The target is the protease inhibitor Inh from Pseudomonas.

Target sequence: MANSLLLLSPAQLAGNWTFYPQDDVDQACTVRLIAENRAFSPEVKCLQAWLGEVPKSWSPTPDGLFLMGNDGTDIVHMNRIEPGHYEVQLGAQRILVMVRANN

Starting nanobody, numbered sequentially along the chain: QVQLVESGGGLVQAGGSLRLSCAASGFTDPIVQMHWYRQAPGKEREWVAAILVEGGYTHYADSVKGRFTISRDNAKNTVYLQMNSLKPEDTAVYYCNVVVELPNGDLLAYWGQGTQVTVSA

Here is the predicted structure of the unmutated complex.
């Protein structure tokens, strides 16, 4: 029998999140994740500088979430470090941080 | 009864290839994501690759992009990981993971038992 575990739901992950490069917190950008269609508020365009494209949708995973582009294009898997705090390594040395806003 | 059975692991020299398989059975809820994870000795389990059932969309960790390919059998609930250009740092237990959507909208993940991959220098 396989072991099972609930993922965080779209409703639990929805809301306002602040993204910033770990080495440049002044470039922070706050984006709303929308549960009903797993989309983003328009502020998500700020992420293009780091991701190379604008995310269009997201999906929960067992240990984080995907950010996806047009036509389901692969962008990144954000890894959960702890509740309200996700990270992904971009390239060799840069880390993109995603934290719950209005802390 | 839900079962996930990984196979295809083994010992291979650096530069070699292996193909892992994971047969998923007993699922009554729709599968929405299929993943591979790995855990090297003394390290935390890390995500490797995923395929999203809707759209057939694939995702990879940077450390494996261009070397590993995830795919699924359209007729069966079986997911594969083709691993090429293997390196000693790919040595790990590889775990299959399947995510289903429950009627209430919750996502539930199931984990396999793992298959050992050892890459010698």
């Amino acid at each position: 029998m396989a072991n099972s575990l609930l993922l965080l739901s779209p409703a639990q992950l929805a809301g306002n999140w602040t993204f910033y490069p770990q080495d440049d917190v002044d470039q922070a950008c706050t984006v709303r994740l929308i549960a009903e269609n797993r989309a983003f508020s328009p502020e998500v365009k700020c992420l293009q500088a780091w991701l190379g494209e604008v995310p269009k949708s997201w999906s929960p995973t067992p240990d984080g979430l995907f950010l996806m582009g047009n036509d389901g294009t692969d962008i990144v898997h954000m890894n959960r470090i702890e509740p309200g705090h996700y990270e992904v390594q971009l390239g060799a040395q840069r880390i993109l941080v995603m934290v719950r806003a209005n802390n | 009864q839900v079962q996930l059975v990984e196979s295809g692991g083994g010992l291979v020299q650096a530069g070699g290839s292996l193909r892992l398989s994971c047969a998923a059975s007993g699922f009554t809820d729709p599968i929405v994501q299929m993943h591979w994870y790995r855990q090297a000795p003394g390290k935390e389990r890390e995500w490797v690759a995923a395929i999203l059932v809707e759209g057939g969309y694939t995702h990879y960790a940077d450390s494996v992009k261009g070397r590993f390919t995830i795919s699924r059998d359209n007729a069966k609930n079986t997911v594969y990981l083709q691993m090429n250009s293997l390196k000693p740092e790919d040595t790990a237990v590889y775990y299959c993971n399947v995510v289903v959507e429950l009627p209430n909208g919750d996502l539930l993940a199931y984990w396999g038992q793992g298959t050992q991959v050892t890459v010698s220098a």

All structures and effects on binding described here are computed predictions rather than measurements.

## Trial 1: Leu107 in CDR3

Here's my read on mutating the binder's leucine 107 to tryptophan: probably a gain in predicted affinity. Leu107 forms a backbone hydrogen bond with the target's Leu7 and rests against its Leu7 and Pro60. Tryptophan keeps all of this and also reaches the target's Ser9 and Pro10, so its broad ring likely covers surface that leucine leaves bare. Elsewhere, the binder's Tyr60 gains a backbone hydrogen bond to the target's Asp74. This design becomes the current lead.

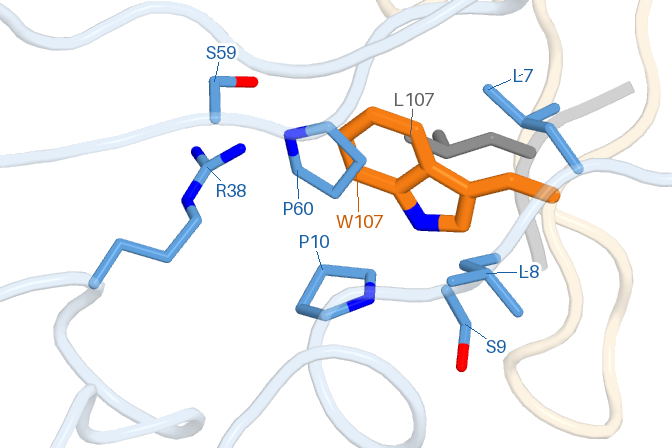
Leucine 107 (gray) to tryptophan (orange), with target residues in blue, including Leu7, Ser9, Pro10 and Pro60. Here and below, any dashes link polar atoms that lie close in one sampled model; the text goes by what most predictions agree on, which may be fewer bonds.

## Trial 2: Ala50 in CDR2

After mutating alanine 50 to proline, the modelled interface is plausibly less stable. Both residues touch the target's Phe66, but the binder's Tyr57 and Tyr60 lose hydrogen bonds to the target's Asp71 and Asp74, and its His59 leaves the target's Met68. Proline's rigid backbone may distort the stretch that positions these neighbours. Alanine stays.

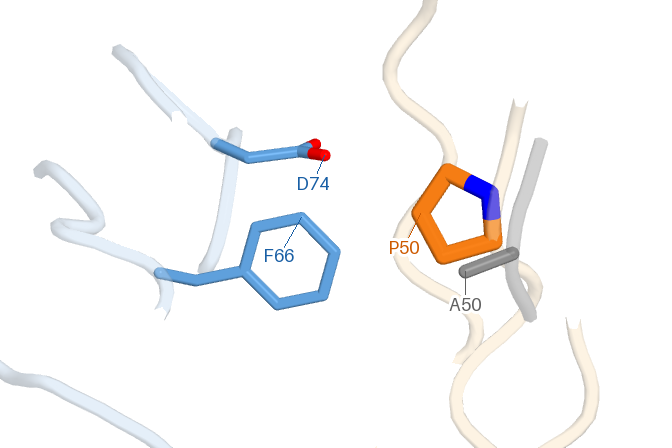
Alanine 50 to proline, with the target's Phe66 and Asp74.

## Trial 3: Ala50 in CDR2

Compared with the current lead, the binder carrying alanine 50 to serine shows essentially no change in predicted affinity. Serine meets the target's Phe66 as alanine does, while the binder's His35 loses touch with that ring. The small hydroxyl seems to fit but finds no hydrogen-bonding partner on the target. The mutation is not kept.

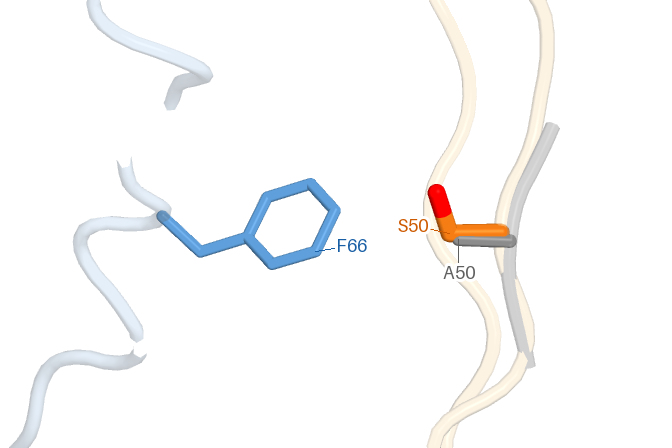
Alanine 50 to serine, with the target's Phe66.

## Trial 4: Ala109 in CDR3

With alanine 109 mutated to glycine, the interface is expected to become stronger. The backbone hydrogen bond to the target's Leu5 survives, and alanine's contact with the target's Pro62 disappears. The contacts alone don't explain the gain, though glycine's flexibility may let CDR3 settle more comfortably along the target's N-terminal strand. Gly109 joins Trp107 in the current lead.

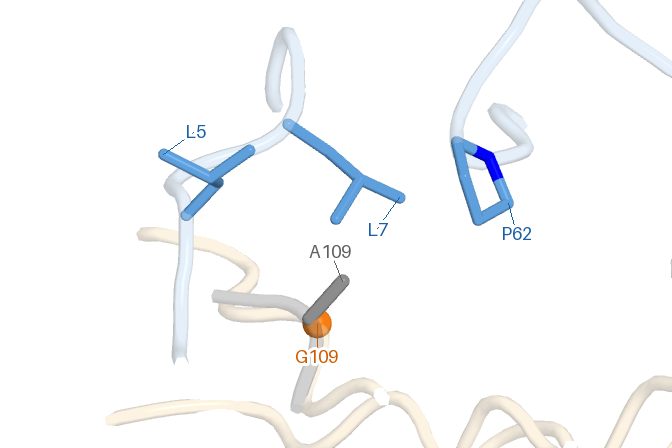
Alanine 109 to glycine, with the target's Leu5, Leu7 and Pro62.

## Trial 5: Tyr110 in CDR3

My read on tyrosine 110 to histidine is that it probably makes no real difference to predicted affinity. Tyrosine lies against the target's Ala2 and Ser4, whereas histidine makes a hydrogen bond to that serine instead. The polar contact may roughly repay the lost packing. The current lead keeps tyrosine.

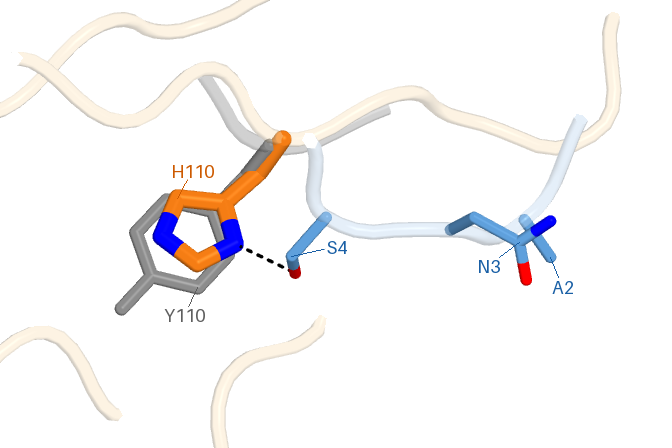
Tyrosine 110 to histidine, with the target's Ala2, Asn3 and Ser4.

## Trial 6: Ala50 in CDR2

The predicted interface after alanine 50 to arginine is plausibly more stable. Arginine preserves the contact with the target's Phe66 and adds a salt bridge to its Asp74, which alanine, serine and proline cannot offer. That charge pair apparently outweighs some lost packing: the binder's His35 and Trp47 part from the target's Phe66, and its His59 from the target's Met68. The current lead now carries Arg50, Trp107 and Gly109.

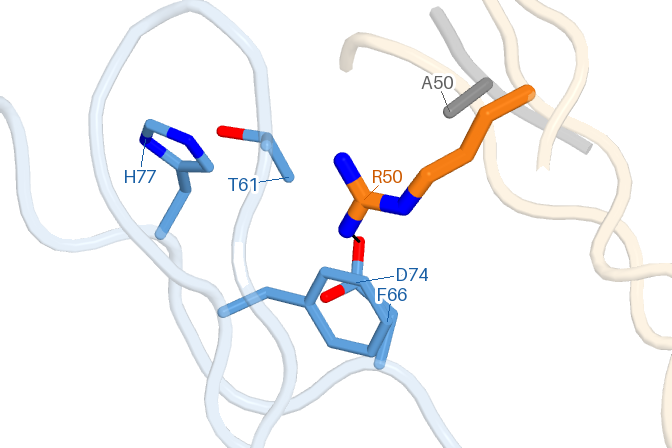
Alanine 50 to arginine, with the target's Thr61, Phe66, Asp74 and His77.

## Trial 7: Trp107 in CDR3

Relative to the current lead, tryptophan 107 to valine brings a large loss of predicted affinity. The complex can no longer be modelled reliably, so valine's contacts are unknown. Its short, branched side chain presumably cannot span the target's Leu7, Ser9, Pro10 and Pro60 as the ring does. Tryptophan stays.

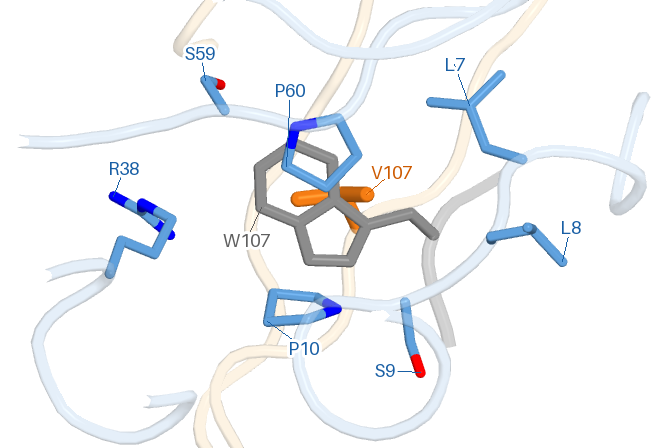
Tryptophan 107 to valine, with target residues including Leu7, Ser9, Pro10 and Pro60.

## Trial 8: Tyr57 in CDR2

Changing tyrosine 57 to serine is predicted to weaken the interface. The tyrosine sits against the target's loop residue Asp71 and the adjacent Gly72, both of which serine only grazes. Glycine leaves backbone exposed, which likely suits a flat ring. The binder's His59 regains contact with the target's Met68, apparently without making up the difference, and the mutation is dropped.

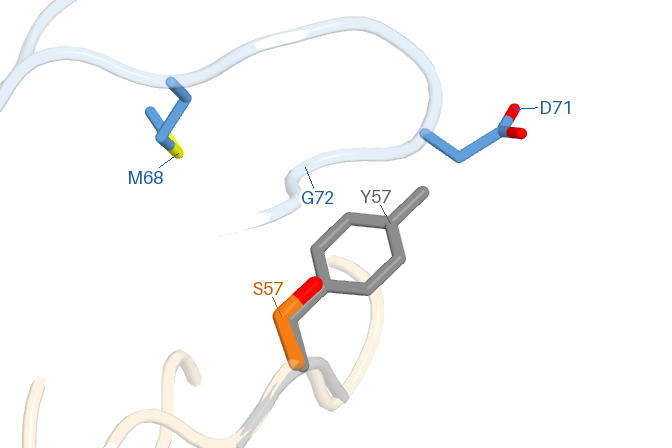
Tyrosine 57 to serine, with the target's Met68, Asp71 and Gly72.

## Trial 9: Asn97 in CDR3

I read asparagine 97 to phenylalanine as a probable large loss in predicted affinity. Asparagine only brushes the target's Pro62, while phenylalanine presses against both that proline and the target's Leu7. However, the binder's Val2 and Tyr37 lose hydrogen bonds to the target's Ala2 and Asp63, and its His35 leaves the target's Thr61. The ring may be wedging the two proteins apart, so its new contacts come at a price. Asparagine stays.

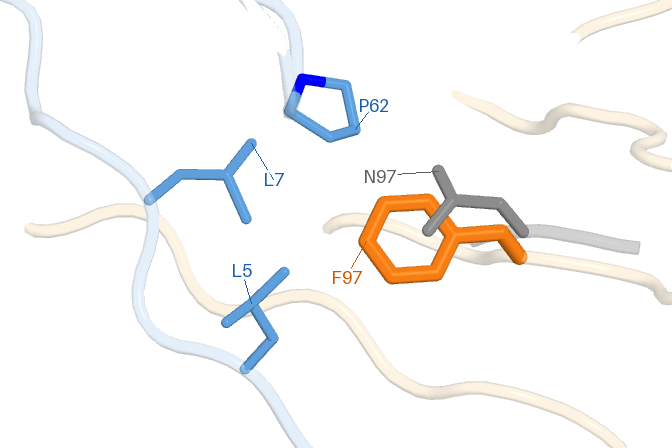
Asparagine 97 to phenylalanine, with the target's Leu5, Leu7 and Pro62.

## Trial 10: His59 in CDR2

After histidine 59 to leucine, the computed interface is plausibly much less stable. Both side chains touch the target's Phe66 and Asp74, but only histidine hydrogen-bonds to the backbone of its Gly72. Losing that bond while placing a nonpolar group beside a charged one probably explains much of the drop. Packing also shifts: the target's Phe66 gains the binder's His35 and Trp47 but loses its Leu52, and the binder's Asp106 leaves the target's Leu6. The current lead is unchanged.

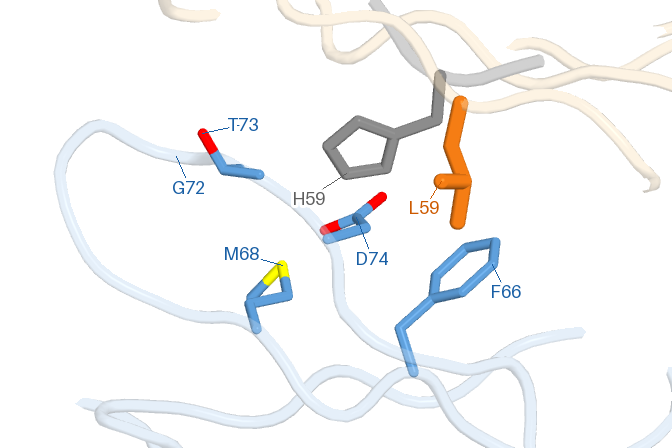
Histidine 59 to leucine, with the target's Phe66, Met68, Gly72, Thr73 and Asp74.

## Trial 11: Trp107 in CDR3

Against the current lead, the binder with tryptophan 107 returned to leucine shows a large loss of predicted affinity. Leucine still holds the target's Leu7 and Pro60 but falls short of its Ser9 and Pro10. The binder's His35, His59 and Asp106 also lose contacts. Together with the valine result, this suggests that hydrophobicity alone is not enough here and that the ring's reach matters. Trp107 is retained.

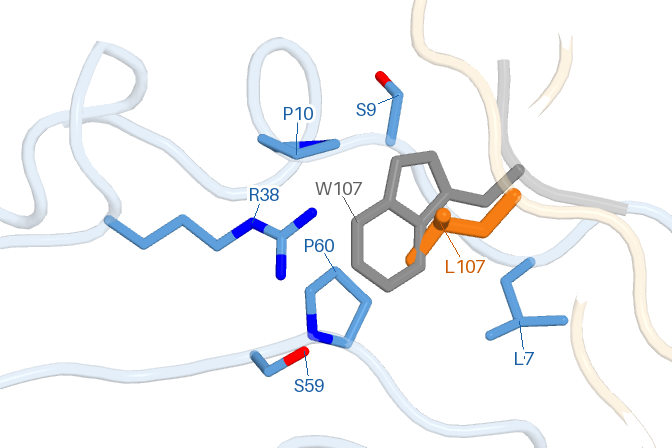
Tryptophan 107 to leucine, with target residues including Leu7, Ser9, Pro10 and Pro60.

## Trial 12: Leu108 in CDR3

With leucine 108 changed to glutamate, the interface is expected to become much weaker. Leucine lies along the target's Ser4, Leu5 and Leu6, whereas glutamate merely skims its Leu7. The binder's Val2 and Trp107 lose their backbone hydrogen bonds to the target's Ala2 and Leu7, although Trp107 finds a new one to the target's Ser9. A charge on this leucine-rich strand seems to unsettle the backbone pairing as well as the packing. Leucine stays.

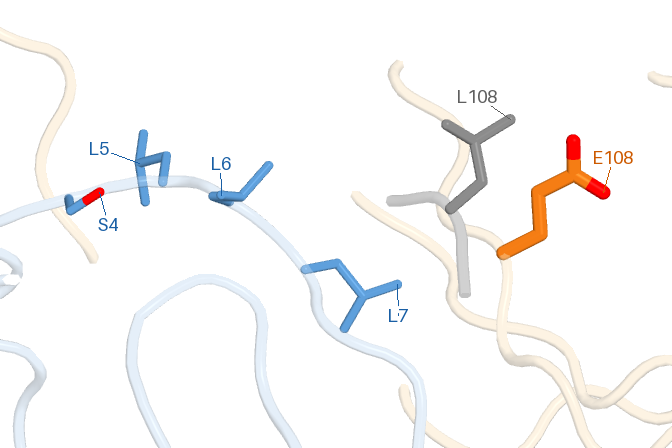
Leucine 108 to glutamate, with the target's Ser4, Leu5, Leu6 and Leu7.

## Trial 13: Asn97 in CDR3

Here's my read on asparagine 97 to isoleucine: probably no real difference in predicted affinity. Like asparagine, isoleucine makes only a glancing contact with the target's Pro62. The binder's Val99 and Trp111 leave that proline, while its Tyr57 and Trp111 pick up the target's Met68 and Asn3, respectively. Set beside phenylalanine, this suggests that size matters more than polarity here. The mutation is not carried forward.

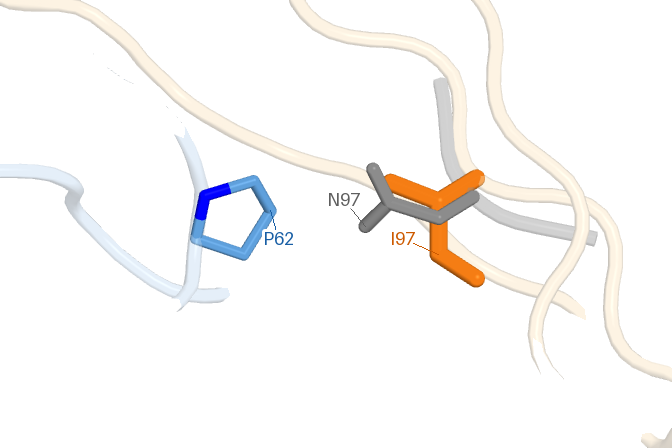
Asparagine 97 to isoleucine, with the target's Pro62.

## Trial 14: Tyr110 in CDR3

After tyrosine 110 to histidine, now with Arg50 present, the modelled interface is plausibly as stable as before. Histidine again trades packing against the target's Ala2 and Ser4 for a hydrogen bond to the serine. The binder's Tyr57 and His59 also gain contact with the target's Met68, with no evident net benefit. Tyrosine remains.

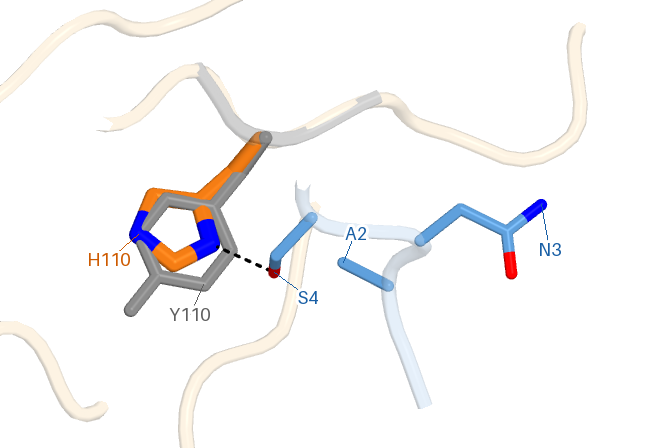
Tyrosine 110 to histidine, with the target's Ala2, Asn3 and Ser4.

## Trial 15: His59 in CDR2

Compared with the current lead, the binder carrying histidine 59 to arginine shows a large loss of predicted affinity. No dependable bound structure emerges, so any explanation is tentative. Arginine might seem a natural partner for the target's Asp74, but the binder's Arg50 already pairs with it. The longer side chain may also be unable to reproduce histidine's snug fit and its bond to the target's Gly72. Histidine stays.

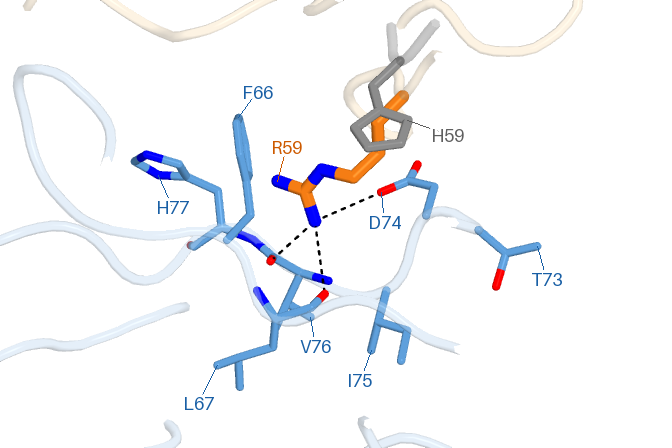
Histidine 59 to arginine, with target residues including Phe66, Thr73, Asp74 and His77.

## Trial 16: Gln33 in CDR1

Mutating glutamine 33 to asparagine is predicted to make the interface much weaker. Glutamine hydrogen-bonds to the target's Ser59 and to the backbone of its Pro60, while the asparagine variant cannot be placed on the target with any certainty. The same amide on a chain one carbon shorter probably fails to reach those partners. Glutamine is kept.

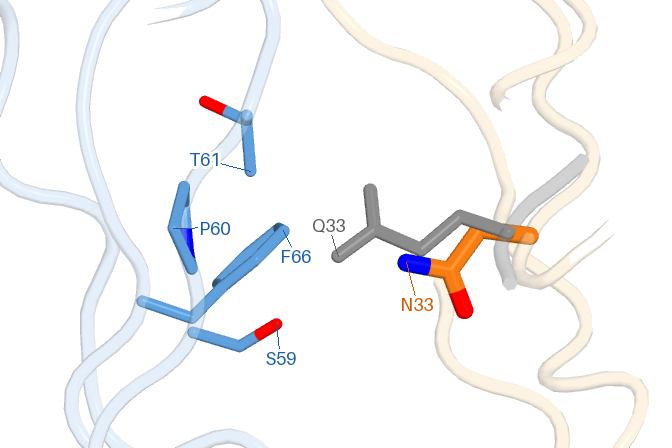
Glutamine 33 to asparagine, with the target's Ser59, Pro60, Thr61 and Phe66.

## The overall best design

The best design combines leucine 107 to tryptophan, alanine 109 to glycine and alanine 50 to arginine. Its interface is modelled with confidence, and it is predicted to bind far better than the starting nanobody.

Final sequence: QVQLVESGGGLVQAGGSLRLSCAASGFTDPIVQMHWYRQAPGKEREWVARILVEGGYTHYADSVKGRFTISRDNAKNTVYLQMNSLKPEDTAVYYCNVVVELPNGDWLGYWGQGTQVTVSA

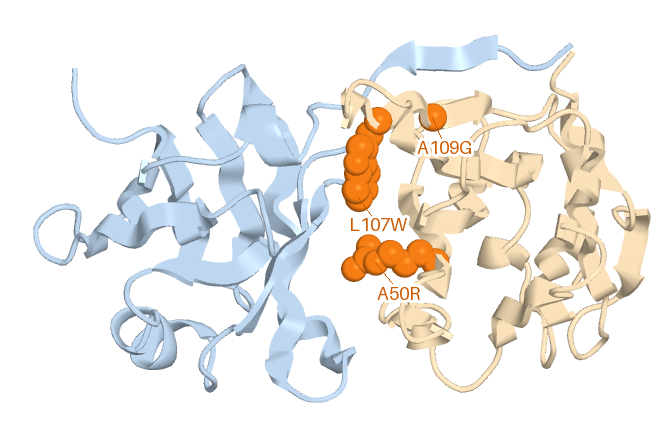
The final complex, with the target in pale blue, the binder in pale orange and the mutated side chains as orange spheres.

## What this target wants

Along the target's N-terminus, the predictions favor backbone pairing from binder positions 2, 107, 109 and 111. They favor a large aromatic at 107 that reaches the target's Ser9 and Pro10, a hydrophobic leucine at 108, and glycine over alanine at 109. Binder position 110 accepts tyrosine or histidine.

Around the target's Phe66 and Asp71 to Asp74, they favor arginine at binder position 50 for its salt bridge, tyrosine at 57 for its flat ring, and histidine at 59 for its compact hydrogen bonding. The target's Ser59 and Pro60 appear to need the full length of the binder's Gln33.

On the binder, the predictions argue against shortening 33, 57 or 107, and against proline at 50, leucine or arginine at 59, a bulky ring at 97 or a negative charge at 108.